# Nanobody edits at a mixed polar and hydrophobic surface

The target, a DUF1543 domain-containing protein from Chlamydiota, presented charged side chains close to hydrophobic ones. A binder at such a site must bury nonpolar surface while compensating any polar groups that it strips of water.

Target sequence: MDKKLFAVYLGGRAERCNIELHDVVFVIGESLKSTYEHLRKKWFGSLKNLHIDAYIHLQHVDGYEIHLSKDRMLQEDSAKKLYFINLGAYKGTDFMEYHQNVFYVSSSSAEAIKRAKSELCAGMDQVHKDDAILIKKASHSIDYDVDDIFELAQVDEYYISLKMCPDISNSIPVPKYIKLS

Starting nanobody: QVKLEESGGGLVQAGGSLRLSCAASERTSRINAMAWFRQAPGAEREFVAVIRWFDGETYYADSVKGRFTISRDNAKVTVYLQMNNLKREDTAVYFCAVYVRGVLGGFIYYKWYWGQGTQVTVSS

Predicted complex (target, then binder):
């Protein structure tokens, strides 16, 4: 069990972009550092100034433990699937789009989207005690919607399967700037 | 900041029943699930039952299936555990837990918060 699944938030540039671009990629390795060459290959743009902004060693989501196997048959016994969801929102007159990311375990993409809309959209981020940041409600409230959803059934040669493990909290990101160029 | 108030524990004879309840101080919009766990003396804490808040879906540990029922009251933000046909092996401290949304800049995650526990003792 030496292989680890990483979700990696990359930053860099591509031809004709005026500002820095970002993407979330998924890679497998024995350590984050062992994945750097795969990260360079998965980046869609220039390798100049390519960097990691944050990563997650993805082990636990929604009371499930993530297991990796080259044997697809282990995956086919699972009724639950792993999803990555990117949410987008606009706040008042700000010249930007705000994003939030989440991992869900759900039986289908439709259920995952329904849950995201129920739990995360429209008014949910205006007041949050743990952030110590109060987003005041104005005539233009923050309304998140689902921009992207991906099932993580397979990363490279590995199939993802889920084992119920309800007493462990979700994996969380590690913010860390790491040059890949 | 999240408060859990457990009640309903006590002493009961084998074959008897108890009903546990637990109220959370958190808004329902931030709750993903509520659950019961238990810890017998000298053992690790083990999962008993969970109810997902979004859709009411329930899951049970094999050791309690058919004997225990988890249920909820959305308006009171309260979860219940109906414990029937109790056995000596069910003796433990029962912990209520709630799975609550948190935010770390640009990322949404969920974390368990735990109650203080309530003692259930099943005598022969």
């Amino acid at each position: 069990m030496d292989k680890k699944l990483f979700a990696v938030y990359l930053g860099g540039r591509a031809e004709r972009c005026n500002i820095e671009l970002h993407d979330v990629v998924f890679v497998i390795g024995e350590s984050l550092k062992s994945t750097y060459e795969h990260l360079r290959k998965k980046w869609f743009g220039s390798l100049k100034n390519l960097h990691i902004d944050a990563y997650i060693h993805l082990q636990h989501v929604d009371g499930y433990e993530i297991h990796l196997s080259k044997d697809r048959m282990l995956q086919e016994d699972s009724a639950k699937k792993l999803y990555f969801i990117n949410l987008g929102a606009y706040k008042g007159t700000d010249f930007m789009e705000y994003h939030q990311n989440v991992f869900y375990v759900s039986s289908s993409s439709a259920e995952a989207i329904k849950r995201a809309k129920s739990e995360l959209c429209a008014g949910m981020d205006q007041v949050h005690k743990d952030d110590a940041i109060l987003i005041k409600k104005a005539s233009h409230s923050i309304d998140y919607d689902v921009d992207d959803i991906f099932e993580l059934a397979q990363v490279d040669e590995y199939y993802i399967s889920l084992k119920m493990c309800p007493d462990i909290s979700n994996s969380i990101p590690v913010p860390k700037y790491i040059k890949l160029s | 900041q999240v408060k859990l108030e457990e009640s309903g524990g006590g002493l009961v004879q084998a074959g008897g029943s108890l009903r546990l309840s637990c109220a959370a101080s958190e808004r329902t919009s931030r709750i993903n699930a509520m659950a019961w766990f238990r810890q017998a003396p000298g053992a690790e804490r083990e999962f008993v039952a969970v109810i997902r808040w979004f859709d009411g879906e329930t899951y049970y540990a094999d050791s309690v299936k058919g004997r225990f029922t988890i249920s909820r009251d959305n308006a009171k933000v309260t979860v219940y555990l109906q414990m029937n046909n109790l056995k000596r092996e069910d003796t433990a401290v029962y912990f209520c837990a709630v799975y609550v949304r948190g935010v770390l800049g640009g990322f949404i995650y969920y974390k368990w918060y735990w109650g203080q526990g309530t003692q259930v003792t099943v005598s022969s």

All structures and binding outcomes described here were computed by a structure prediction model, not measured. Residues were numbered sequentially along each chain, without an antibody numbering scheme. Each mutant was compared with the reference, the best design up to that point. The initial reference was the starting nanobody, which could not be placed reliably on the target.

## Side chains across the binding loops

R52D, a charge reversal in the binder's CDR2, lowered predicted affinity. Neither version had a dependable binding geometry, so contacts could not explain the loss.

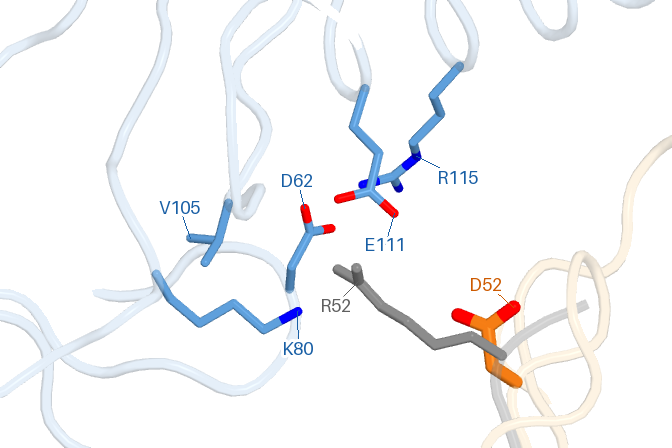
R52D with target Asp62, Lys80, Glu111 and Arg115, showing the old side chain in gray, the new in orange and target residues in blue. Each close-up shows one of several predicted models, with close polar atoms joined by dashes; the discussion ignores those that don't recur across predictions.

The mutant combining N32K in CDR1, D55R in CDR2, and Y99S and I108H in CDR3 was expected to reduce affinity. It added positive charge and shed hydrophobic surface without settling on a site.

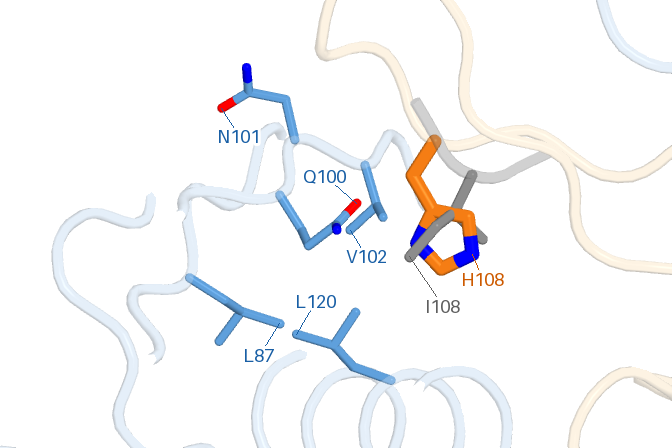
I108H with target Leu87, Asn101, Val102 and Leu120.

Y59A in CDR2 with G102T in CDR3 was predicted to be deleterious. The pair removed an aromatic ring and a flexible glycine, and placement remained uncertain.

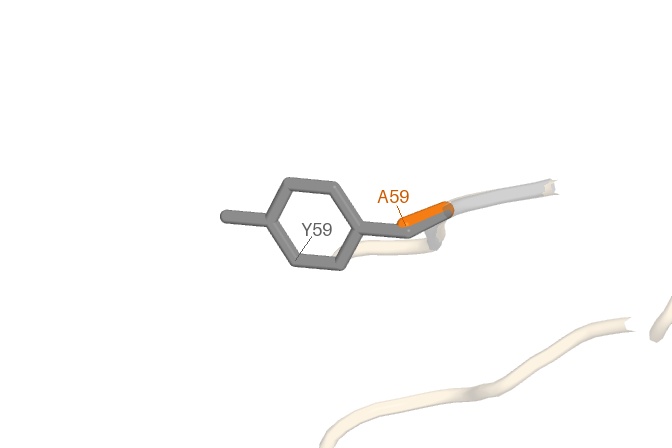
Y59A, with the old binder overlaid on the new pose and no target residue near enough to draw.

For F107L in CDR3, predicted affinity was lower. Leucine kept the position hydrophobic, so the size or flatness of the ring may have mattered, although no reliable contacts supported this inference.

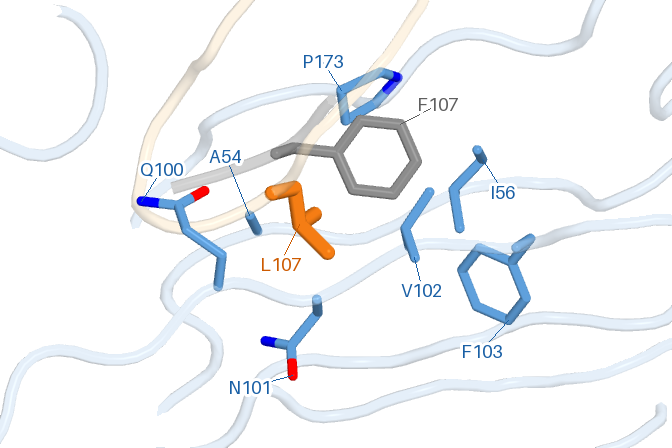
F107L with target Ile56, Asn101, Phe103 and Pro173.

Together, N32A, Y59R, F107M and Y110R, spanning all three CDRs, were expected to reduce affinity. Three aromatic rings gave way to flexible side chains, two of them cationic, and no credible complex emerged.

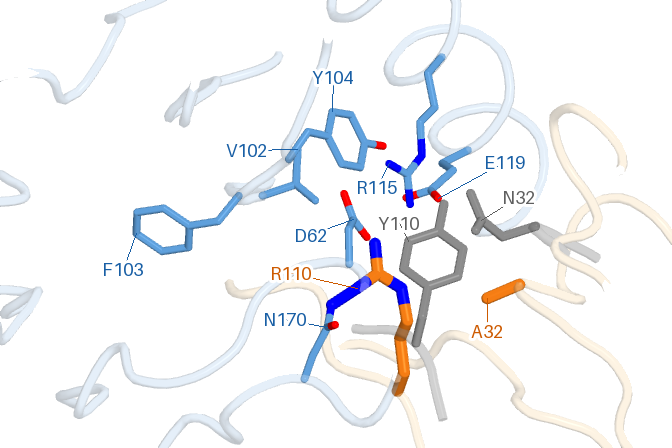
Y110R and N32A with target Asp62, Tyr104, Arg115 and Glu119.

R52G, joined by the CDR3 edits G102A, L104F and Y110S, gave lower predicted affinity. Two large side chains were cut back and two others enlarged. With the orientation unresolved, no single cause could be identified.

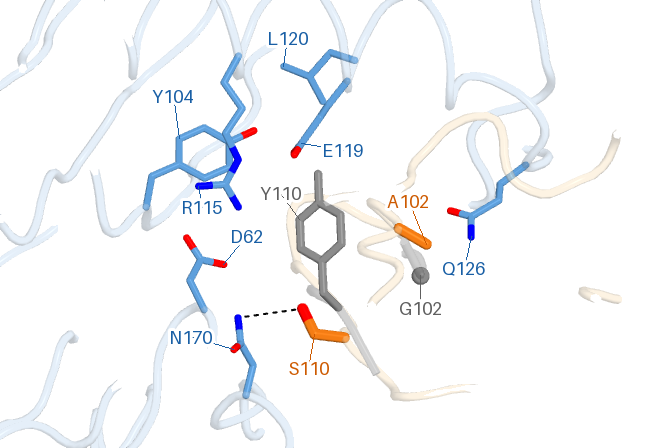
Y110S and G102A with target Tyr104, Glu119, Leu120 and Gln126.

R30K in CDR1 with F54T, E57L and Y59F in CDR2 was predicted to be deleterious. CDR2 lost a ring, a negative charge and the tyrosine hydroxyl, but there were no trustworthy contacts to interpret.

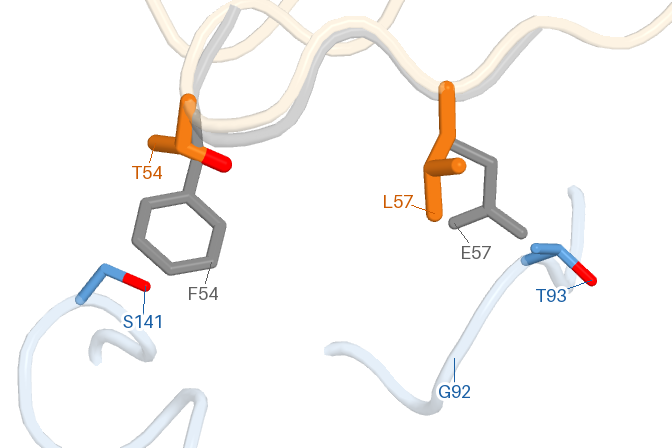
F54T and E57L with target Gly92, Thr93 and Ser141, the old binder overlaid on the new pose.

I108M and Y109W in CDR3 lowered predicted affinity. A more flexible hydrophobic chain beside a larger ring still left the binding mode undefined. None of the edits so far was kept.

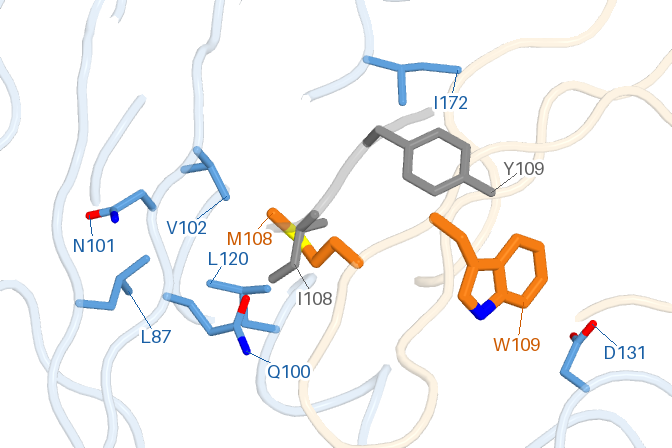
I108M and Y109W with target Asn101, Val102, Leu120 and Ile172.

## CDR1 and CDR2

R30A in CDR1 was predicted to be neutral. Arg30 had lacked a reliable placement, while the new alanine only grazed target Met124, probably offering too little surface to matter. The starting nanobody remained the reference.

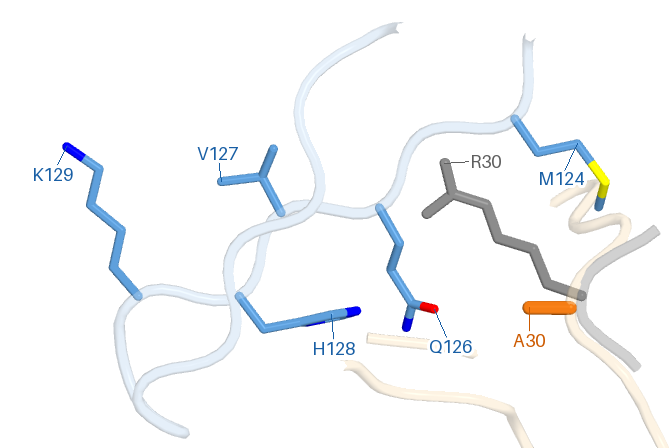
R30A with target Met124, Gln126 and His128.

With A33L in CDR1 and F54Y in CDR2, predicted affinity was far higher. The binder now took a defined position, with Leu33 resting against target loop residues Asp62 and Gly63. Its Tyr54 lay against Glu111 and Arg115 of a target helix and hydrogen-bonded to Glu111. Leucine plausibly filled space that alanine could not, and the added hydroxyl suited a charged surface, but neither edit was tested alone. This mutant became the reference.

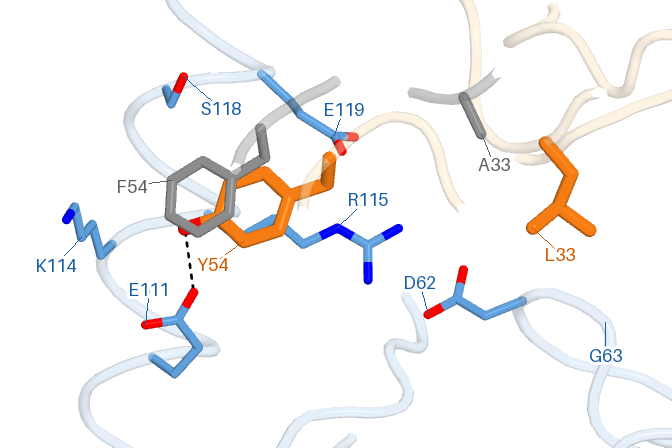
F54Y and A33L with target Asp62, Gly63, Glu111 and Arg115.

## CDR3 positions 110 and 101

R27Y in CDR1 with Y110F was expected to reduce affinity. Binder position 27 made no persistent contact as either residue. Tyr110 had brushed target Tyr104, Arg115, Glu119, Asn170 and Ser171, whereas Phe110 packed against Tyr104 and shared a backbone hydrogen bond with Asn170. Binder Phe37 also gained contact with target Asp167, but binder Tyr54 lost its hydrogen bond to target Glu111. These mixed changes did not clearly explain the result, and both edits were dropped.

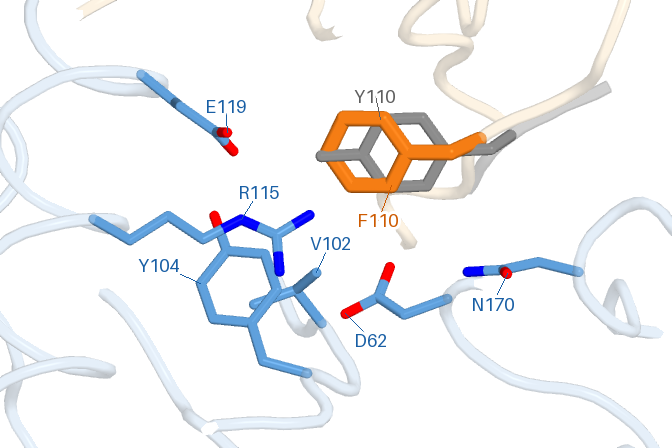
Y110F with target Tyr104, Arg115, Glu119 and Asn170.

E57Q in CDR2 with Y110W was predicted to be strongly deleterious. In the reference, binder Glu57 formed a salt bridge with target Lys80 and Tyr110 made light contacts, but the mutant could no longer be placed reliably. Losing the charge pair, accommodating a bulky indole, or both could have been responsible. The reference stood.

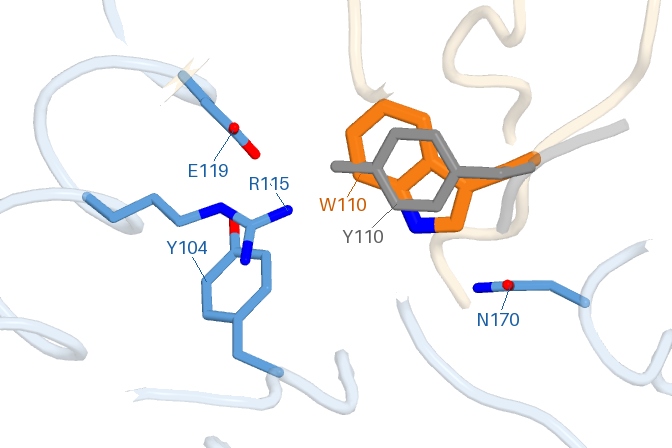
Y110W with target Tyr104, Arg115, Glu119 and Asn170.

R101K raised predicted affinity and was carried forward. Binder Arg101 had hydrogen-bonded to the backbone of target Glu119, while lysine only skimmed Glu119, Ala122 and Gly123. The salt bridge from binder Asp55 to target Lys80 also disappeared. The contacts therefore did not account for the gain, although lysine's smaller charged group may have been easier to accommodate.

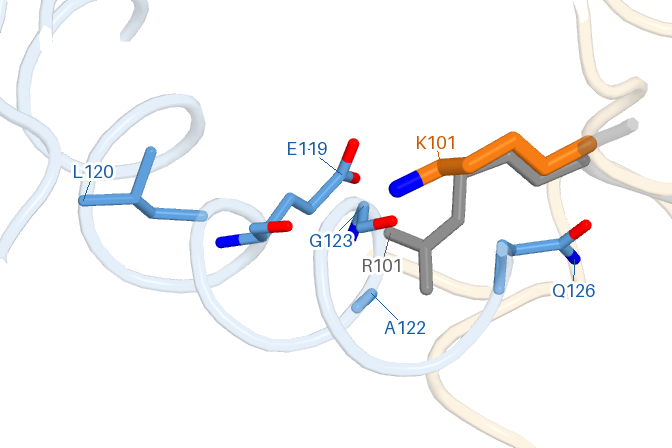
R101K with target Glu119, Ala122 and Gly123.

## CDR1 and CDR3 around target Asp62

T28S and N32S in CDR1, with Y99L and V100L in CDR3, were expected to enhance affinity. Ser32 preserved the hydrogen bond that Asn32 had made to target Asp62. Leu99 packed against the same aspartate, whereas Tyr99 had only grazed target Asn170. Binder positions 28 and 100 had no lasting contact before or after.

Elsewhere, binder Ser29 met target Glu119, binder Arg30 formed a salt bridge with target Asp131, and binder Leu33 shifted its packing from target Asp62 toward Gly63. The backbones of binder Gly106 and Phe107 lost hydrogen bonds to target Asn101 and Gln100, respectively. Smaller residues at 32 and 99 may have let the loops resettle, but the contributions could not be separated. All four edits entered the reference.

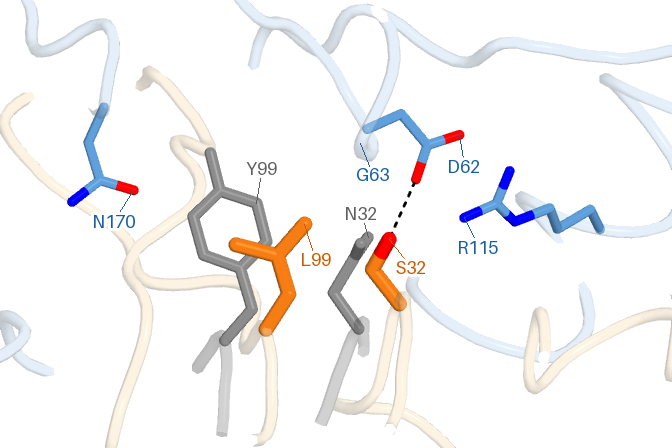
N32S and Y99L with target Asp62, Gly63 and Asn170.

L33V in CDR1 with G102E in CDR3 was predicted to be beneficial. Leu33 had packed against target Gly63 and Met164, while Val33 made only slight contact with Asp62. Gly102 had lightly touched target Asp131, and Glu102 found no steady partner. Binder Arg30 lost its salt bridge, but Gly106 and Phe107 recovered their backbone hydrogen bonds, and Arg52 gained packing against target Tyr64. Because both edited positions lost contact, the benefit was probably indirect. Both edits were kept.

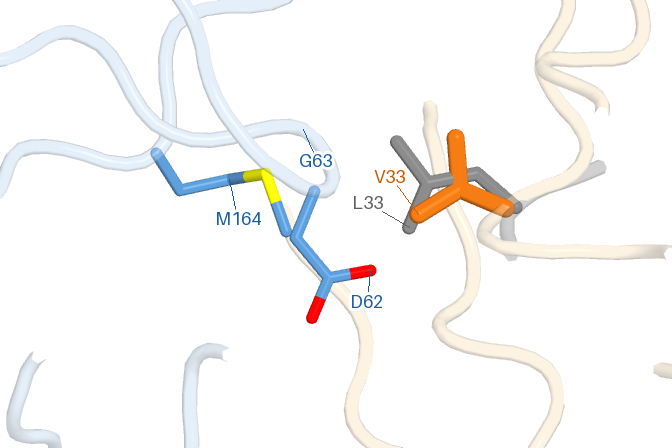
L33V with target Asp62, Gly63 and Met164.

## The whole interface

That mutant was the best design overall, with a confidently modelled interface and far higher predicted affinity than the start. It carried T28S, N32S, A33V, F54Y, Y99L, V100L, R101K and G102E.

Final sequence: QVKLEESGGGLVQAGGSLRLSCAASERSSRISVMAWFRQAPGAEREFVAVIRWYDGETYYADSVKGRFTISRDNAKVTVYLQMNNLKREDTAVYFCAVLLKEVLGGFIYYKWYWGQGTQVTVSS

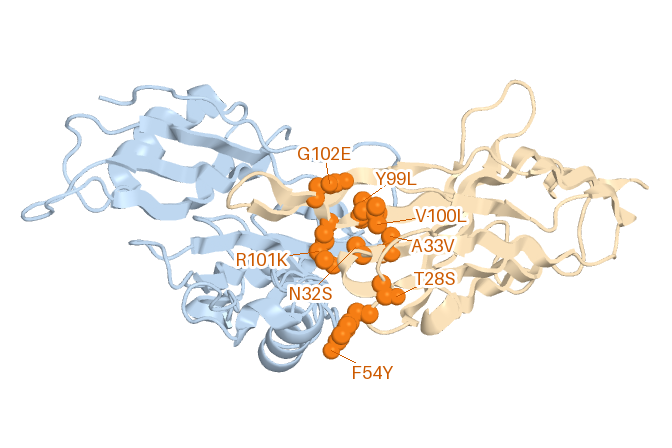
The final complex, with the target in pale blue, the binder in pale orange and side chains differing from the start as orange spheres.

The predictions favored a hydrophobic CDR3 laid along a target strand, with binder Gly106 and Ile108 bonded backbone to backbone with target Asn101. The binder's aromatic Phe107 covered target Ile56, Phe103 and Pro173, and its branched Ile108 met target Val102, Leu120 and Met124. Binder Tyr110 hydrogen-bonded to the backbone of target Phe103. Binder Leu104, Tyr109 and Trp112, with framework Phe37, Phe47 and Trp114, covered prolines and isoleucines from target Pro166 to Pro175.

At the polar patches, the favored design paired acidic Asp55 and Glu57 with target Lys80, and its Lys101 ultimately formed a salt bridge with target Glu119. It placed Tyr54 against target Arg115, Arg52 and Tyr59 against target Tyr64, and the compact Ser32, Val33 and Leu99 around target Asp62.

The predictions disfavored aspartate at binder position 52 and leucine at 107. Every mutant replacing binder Glu57, Tyr59, Ile108 or Tyr110 also had lower predicted affinity, a more tentative warning because those edits were never tested alone.